A binder for the BsuPI domain-containing intracellular proteinase inhibitor of Planococcus has to cover a chemically mixed surface. Aromatic and aliphatic side chains on the target's strands lie beside loops rich in polar and charged groups, and a polar group that is buried generally needs a partner to replace the water it loses.

Target sequence: MRTKSLKAFSILVFLLLTLWGCTDKSSSTNYNDLNSSDQKGDFKVEVFSKDNDKKSIYATLTYIGEEEEVSILHGGDEALYFLIFKNEELLNPGSRTDQGTKAILKQNEPLIINLDKSYQDLLKSGDYQIVAIADMSYDTPESTQYRIPVSTNFSIN

Starting binder, a 65-residue minibinder: MKELSKEFIAEAKTLKELEKALKKADKKEEELRKEAKKKGNQIVLIFASFKDGKIQFYSSVYEKD

Every verdict on binding comes from a predicted interface score, and the structures are likewise computed rather than measured. All substitutions are in the binder, and each trial is compared with the current lead, initially the starting design.

Trial 1 changes M to S at position 1 and A to V at position 48. Predicted affinity decreases. M1 rests against target L73 and K102, whereas serine holds no lasting contact. V48, in the second strand, reaches target Y81 but loses the backbone hydrogen bond that A48 makes to target R96. A shorter terminal side chain or a branched residue crowding the strand could each be responsible.

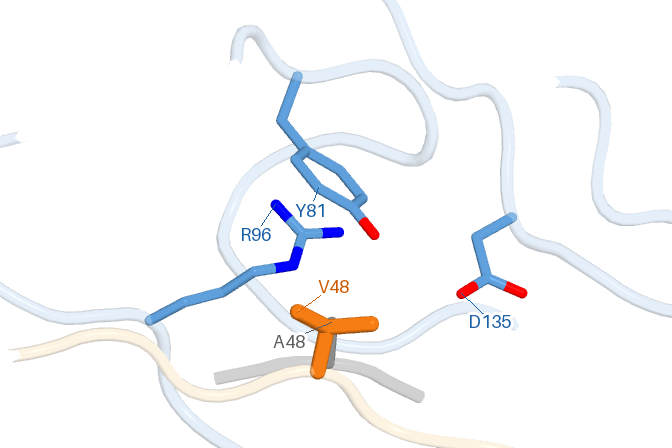
A to V at position 48 near target Y81, R96 and D135, with the old side chain gray, the new one orange and target residues blue. In every panel, a dashed line is a polar contact in that particular model; the text follows the consensus of the predictions, so the two can differ.

Trial 2 combines K to P at position 13 with R to Y at position 33, and is far inferior by the score. Proline, which has no amide hydrogen, gives up the backbone hydrogen bond between this binder loop and target L90. On the helix, R33 hydrogen-bonds to target S137 and S143; tyrosine trades these for a bond to the backbone of target E142. Both ends of the interface change, so the cost cannot be divided.

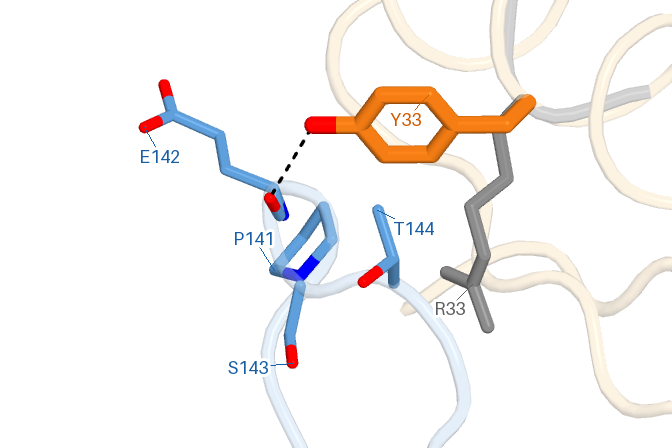
R to Y at position 33 beside target P141, E142, S143 and T144, with the old binder laid onto the new pose.

Trial 3 makes three substitutions: T to Y at position 14, L to H at position 15 and I to H at position 43. Predicted affinity falls sharply. The variant cannot be placed reliably, so only the old contacts are informative. T14 merely grazes the target, but L15 lies against target F85 and Q129, and I43 against target T140 and P141. Polar histidine may suit these packing roles poorly.

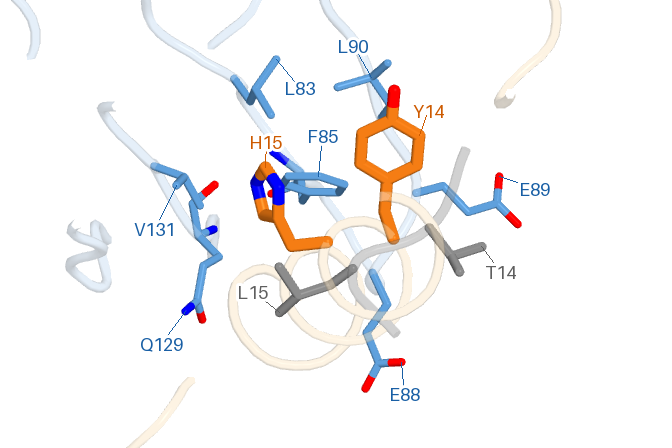
L to H at position 15 and T to Y at position 14 near target F85, E88 and Q129, with the variant laid onto the earlier pose.

In trial 4, A to S at position 12 and Y to F at position 62 give a decrease in predicted affinity. Serine loses alanine's marginal touch on target L90, and the ring at position 62, in the third strand, no longer sits against target L73. Neither new residue keeps a steady contact.

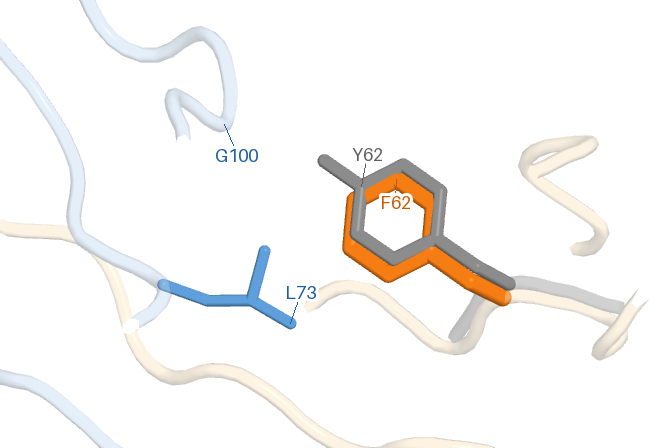
Y to F at position 62, with target L73 and G100.

Trial 5 pairs V to H at position 44 with Y to F at position 62. The score is essentially unchanged, and the current lead stays. Position 44 only brushes target Q145 with either side chain, while F62 now settles against target G100 instead of L73. The tyrosine hydroxyl seems dispensable here, which casts some suspicion on S12 in trial 4, though H44 could be compensating.

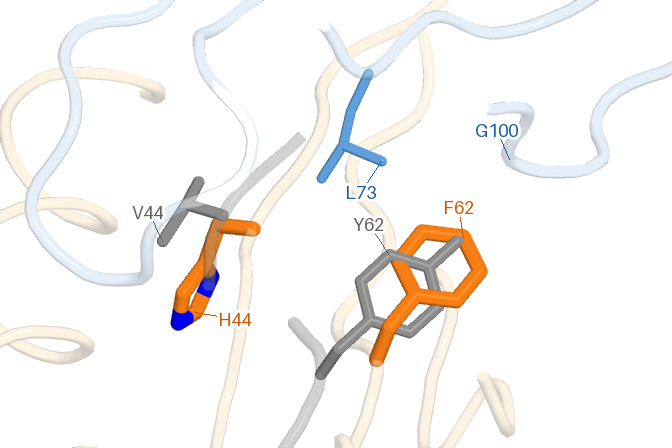
Y to F at position 62 and V to H at position 44, with target L73 and G100.

Trial 6 changes K to L at position 6 and I to A at position 43. The variant is inferior by the score. Leucine cannot replace the salt bridge and hydrogen bond that K6, in the first strand, makes with target D98. Alanine appears too short to reach target T140 and P141 as isoleucine does. Either loss could matter, as could the accompanying loss of the binder A48 bond to target R96.

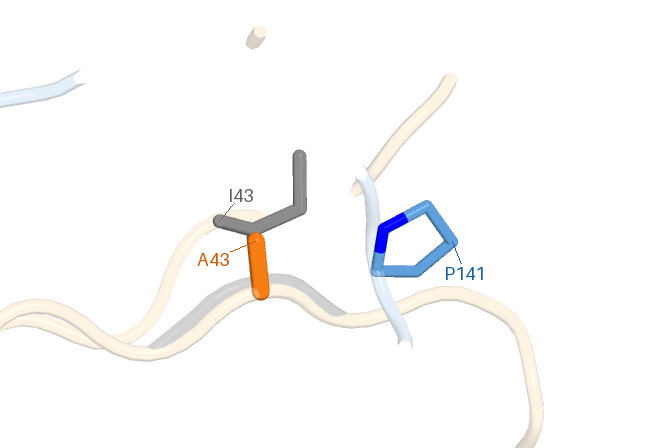
I to A at position 43 near target P141, with the old binder laid onto the new pose.

Trial 7 introduces N to P at position 41 and S to A at position 49. Predicted affinity increases, and both enter the current lead. The loop asparagine has no stable contact, but proline lies against target P141 and may also stiffen the approach to the second strand. A49 meets target D98 just as serine does, perhaps sparing the cost of burying a hydroxyl. Binder I43 also gains target D139, and binder Y58 gains target D98.

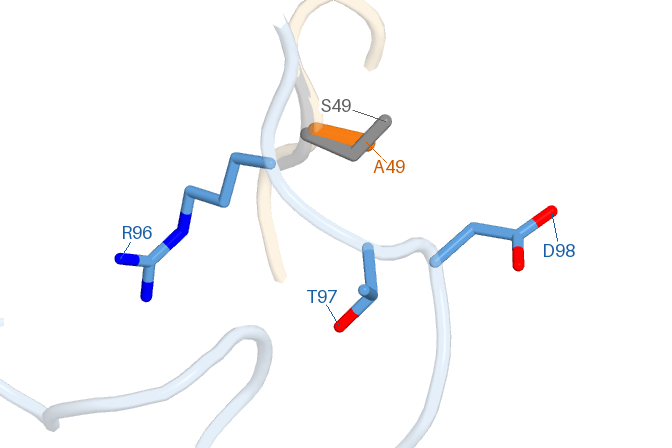
S to A at position 49 beside target R96, T97 and D98, with the old binder laid onto the new pose.

With T to H at position 14 and R to T at position 33, trial 8 brings a large decrease in predicted affinity. No trustworthy pose emerges. In the current lead, R33 reaches the backbone of target S143 and lies along T144, a distance threonine probably cannot span. Both replacements of R33 have fared badly, but each came with a change in the binder loop at position 13 or 14.

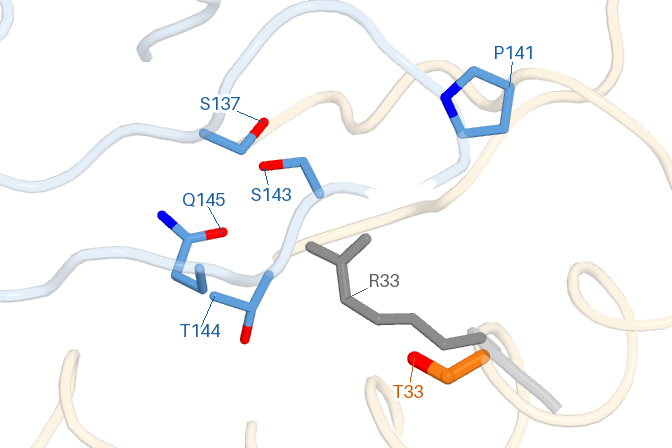
R to T at position 33 near target S137, S143 and T144, with the variant laid onto the earlier pose.

Trial 9 changes K to R at position 6, A to L at position 21 and L to M at position 22. It is superior by the score, and all three are carried forward. R6 keeps the positive charge and the bond to the backbone of target D98, although the salt bridge is absent from this model. L21 stays clear of the target. The flexible M22 extends leucine's contact with target R147 to P149, a possible but unisolated contributor.

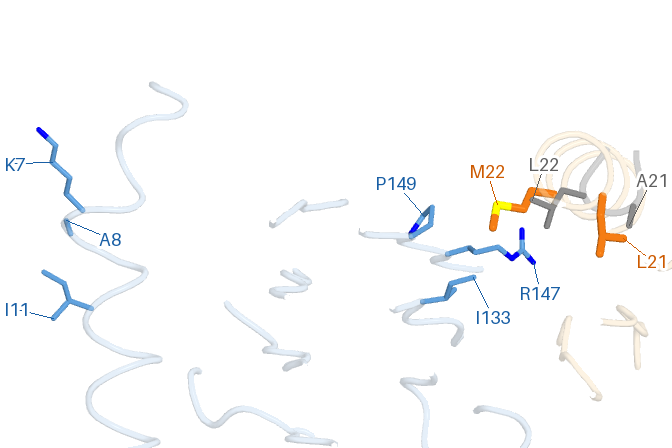
L to M at position 22 and A to L at position 21, with target I133, R147 and P149 among the residues drawn.

Trial 10 makes D to Y at position 26, E to Y at position 29 and I to A at position 46. Predicted affinity decreases greatly. The helix loses the D26 salt bridge to target R147 and the E29 hydrogen bond to target T144. Y29 and A46 both retain their links to target Q145. Removing two acids near a target arginine is a plausible cause, although the smaller A46 may also leave a gap.

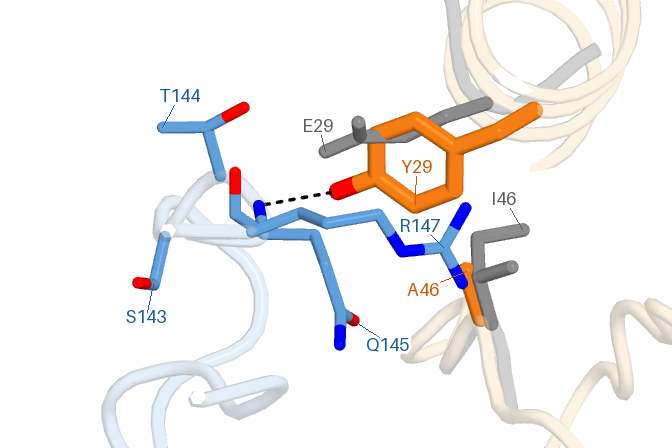
E to Y at position 29 and I to A at position 46, with target S143, T144, Q145 and R147.

Trial 11, E to K at position 31 with K to A at position 64, leaves predicted affinity about level and is not adopted. Helix position 31 has no steady contact with either charge. Trimming K64 removes most of its contact with target P141, which suggests that this contact is peripheral.

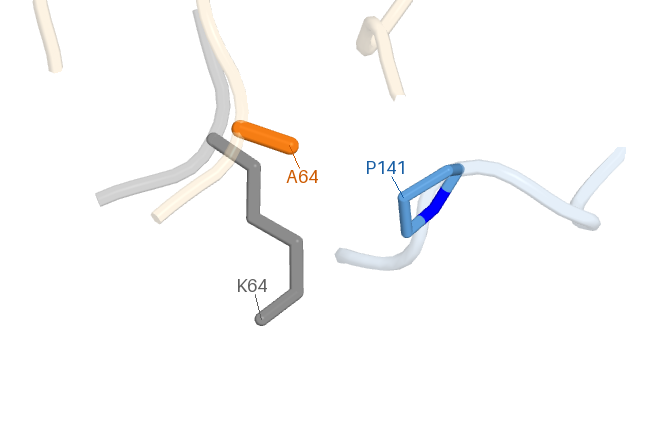
K to A at position 64, next to target P141.

Trial 12 changes A to G at position 10, M to L at position 22 and I to L at position 55. The result is inferior by the score. Leucine at 22 still touches target R147 and P149, so that reach is not unique to methionine. L55 keeps target L83 but loses Y81 and L90, suggesting that isoleucine's shape fits this hydrophobic patch better. Position 10 stays off the target, though glycine may loosen its strand.

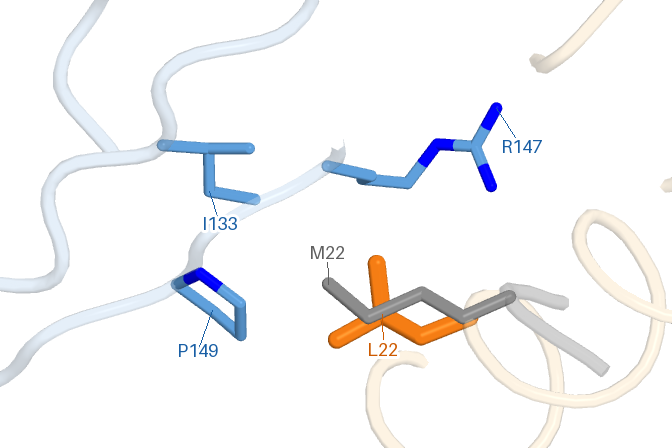
M to L at position 22, with target I133, R147 and P149.

Trial 13 combines L to G at position 18, I to Y at position 43 and I to M at position 55. A steep decrease in predicted affinity follows. Glycine removes the helix side chain that covers target L83 and F85, and M55 also leaves target Y81 and L90. Y43 spreads from target P141 onto L73, D139 and T140, yet any benefit is outweighed, plausibly by the thinner cover on the hydrophobic patch.

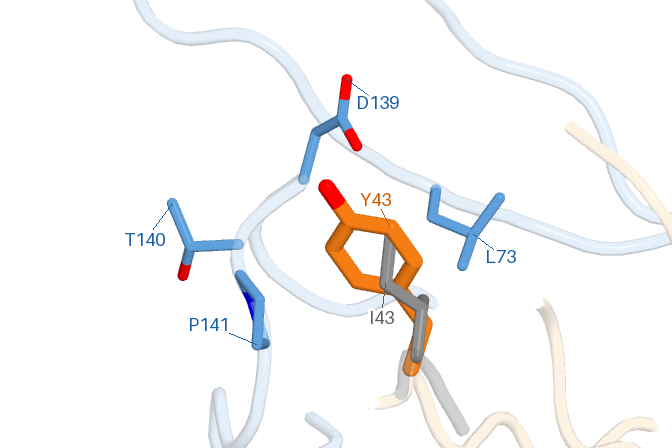
I to Y at position 43, with target L73, D139, T140 and P141.

Trial 14 makes E to D at position 3, A to S at position 12 and K to T at position 13. Predicted affinity decreases. Position 3 is off the interface, T13 preserves the backbone bond to target L90, and S12 again loses its light touch there. Binder D52 and G53 also detach from the target loop at N92 to G94. The small local changes explain little, though S12 now appears in two inferior variants.

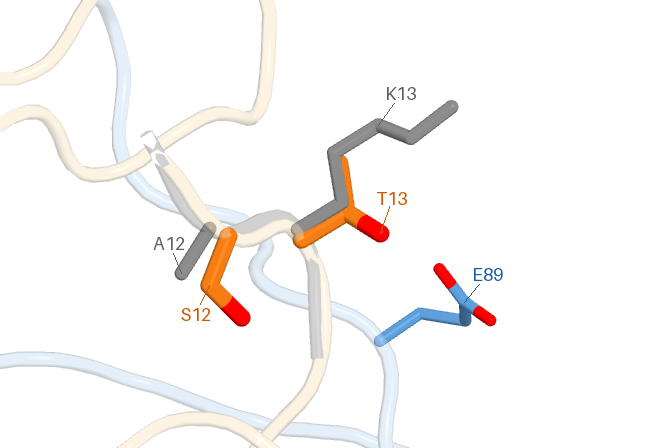
K to T at position 13 and A to S at position 12, with target E89.

In trial 15, K to L at position 13 and F to Q at position 57 prove far inferior by the score. L13 maintains the backbone bond to target L90. F57, in the third strand, lies against target R147, whereas glutamine only skims R147 and D135. An aromatic ring is a good partner for arginine, so its removal is the likelier cause, but it is not tested alone.

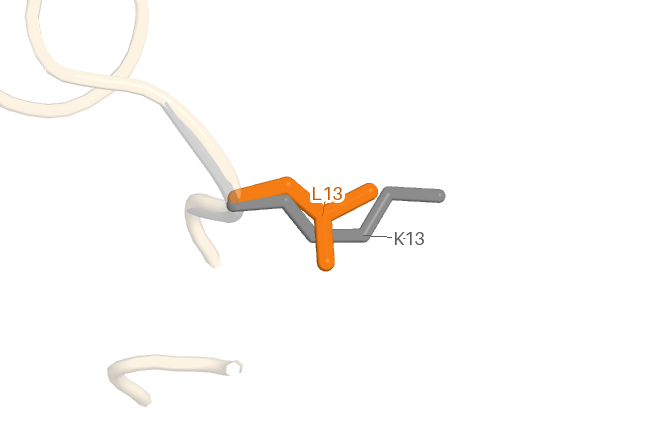
K to L at position 13, with no target residue close enough to be drawn.

Trial 16 changes L to A at position 45 and S to V at position 60. Predicted affinity increases, and this variant becomes the current lead. A45 keeps target L73 while giving up H74, and binder I43 regains target D139 and T140. V60 has no steady target contact, but valine favors strands and may firm up the sheet. The contacts alone do not explain the gain. Binder D52 loses target P93 and G94 here too, so those contacts are apparently not essential.

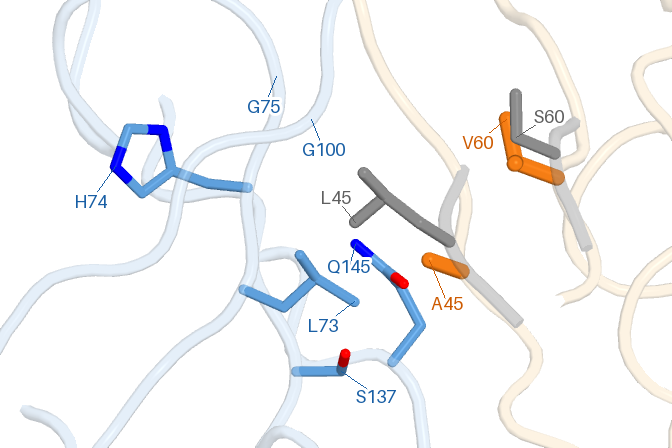
L to A at position 45 and S to V at position 60, with target L73, H74, G75 and G100 among the residues drawn.

The design from trial 16 is the best overall, with a confidently modelled interface and a predicted affinity far above that of the start. It carries the substitutions of trials 7, 9 and 16.

Final binder: MKELSREFIAEAKTLKELEKLMKKADKKEEELRKEAKKKGPQIVAIFAAFKDGKIQFYSVVYEKD

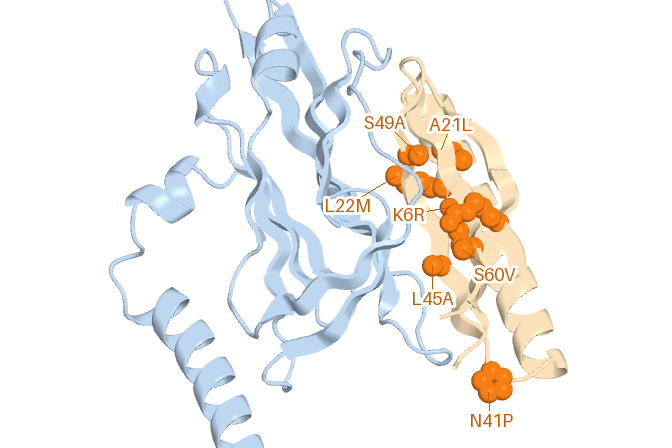
The final complex, with the target pale blue, the binder pale orange and side chains that differ from the start as orange spheres.

The predictions favor a binder that covers the target's Y81, L83 and F85 with hydrophobic side chains, here L15, L18, F50 and I55. They favor surrounding target R147 with an acid at 26, an aromatic ring at 57 and a nonpolar chain at 22. Binder E29 and R33 supply hydrogen bonds to the target's S143 to Q145, while P41 and I43 rest on its P141. The second strand bonds through its backbone to target Q145 and R96, with small residues at 45, 48 and 49 and with F47 spread over target G75 and D98 to G100. A basic residue at 6 complements target D98, and the backbone at 13 and 15 pairs with target L90 and E88.

Because every trial changes several residues, the cautions apply to combinations. The predictions disfavor variants that strip hydrophobic cover at 15, 18 or 55, remove the charges at 6, 26, 29 or 33, take away the ring at 57, or disturb positions 12 to 14. Positions 31, 44 and 64 appear more forgiving.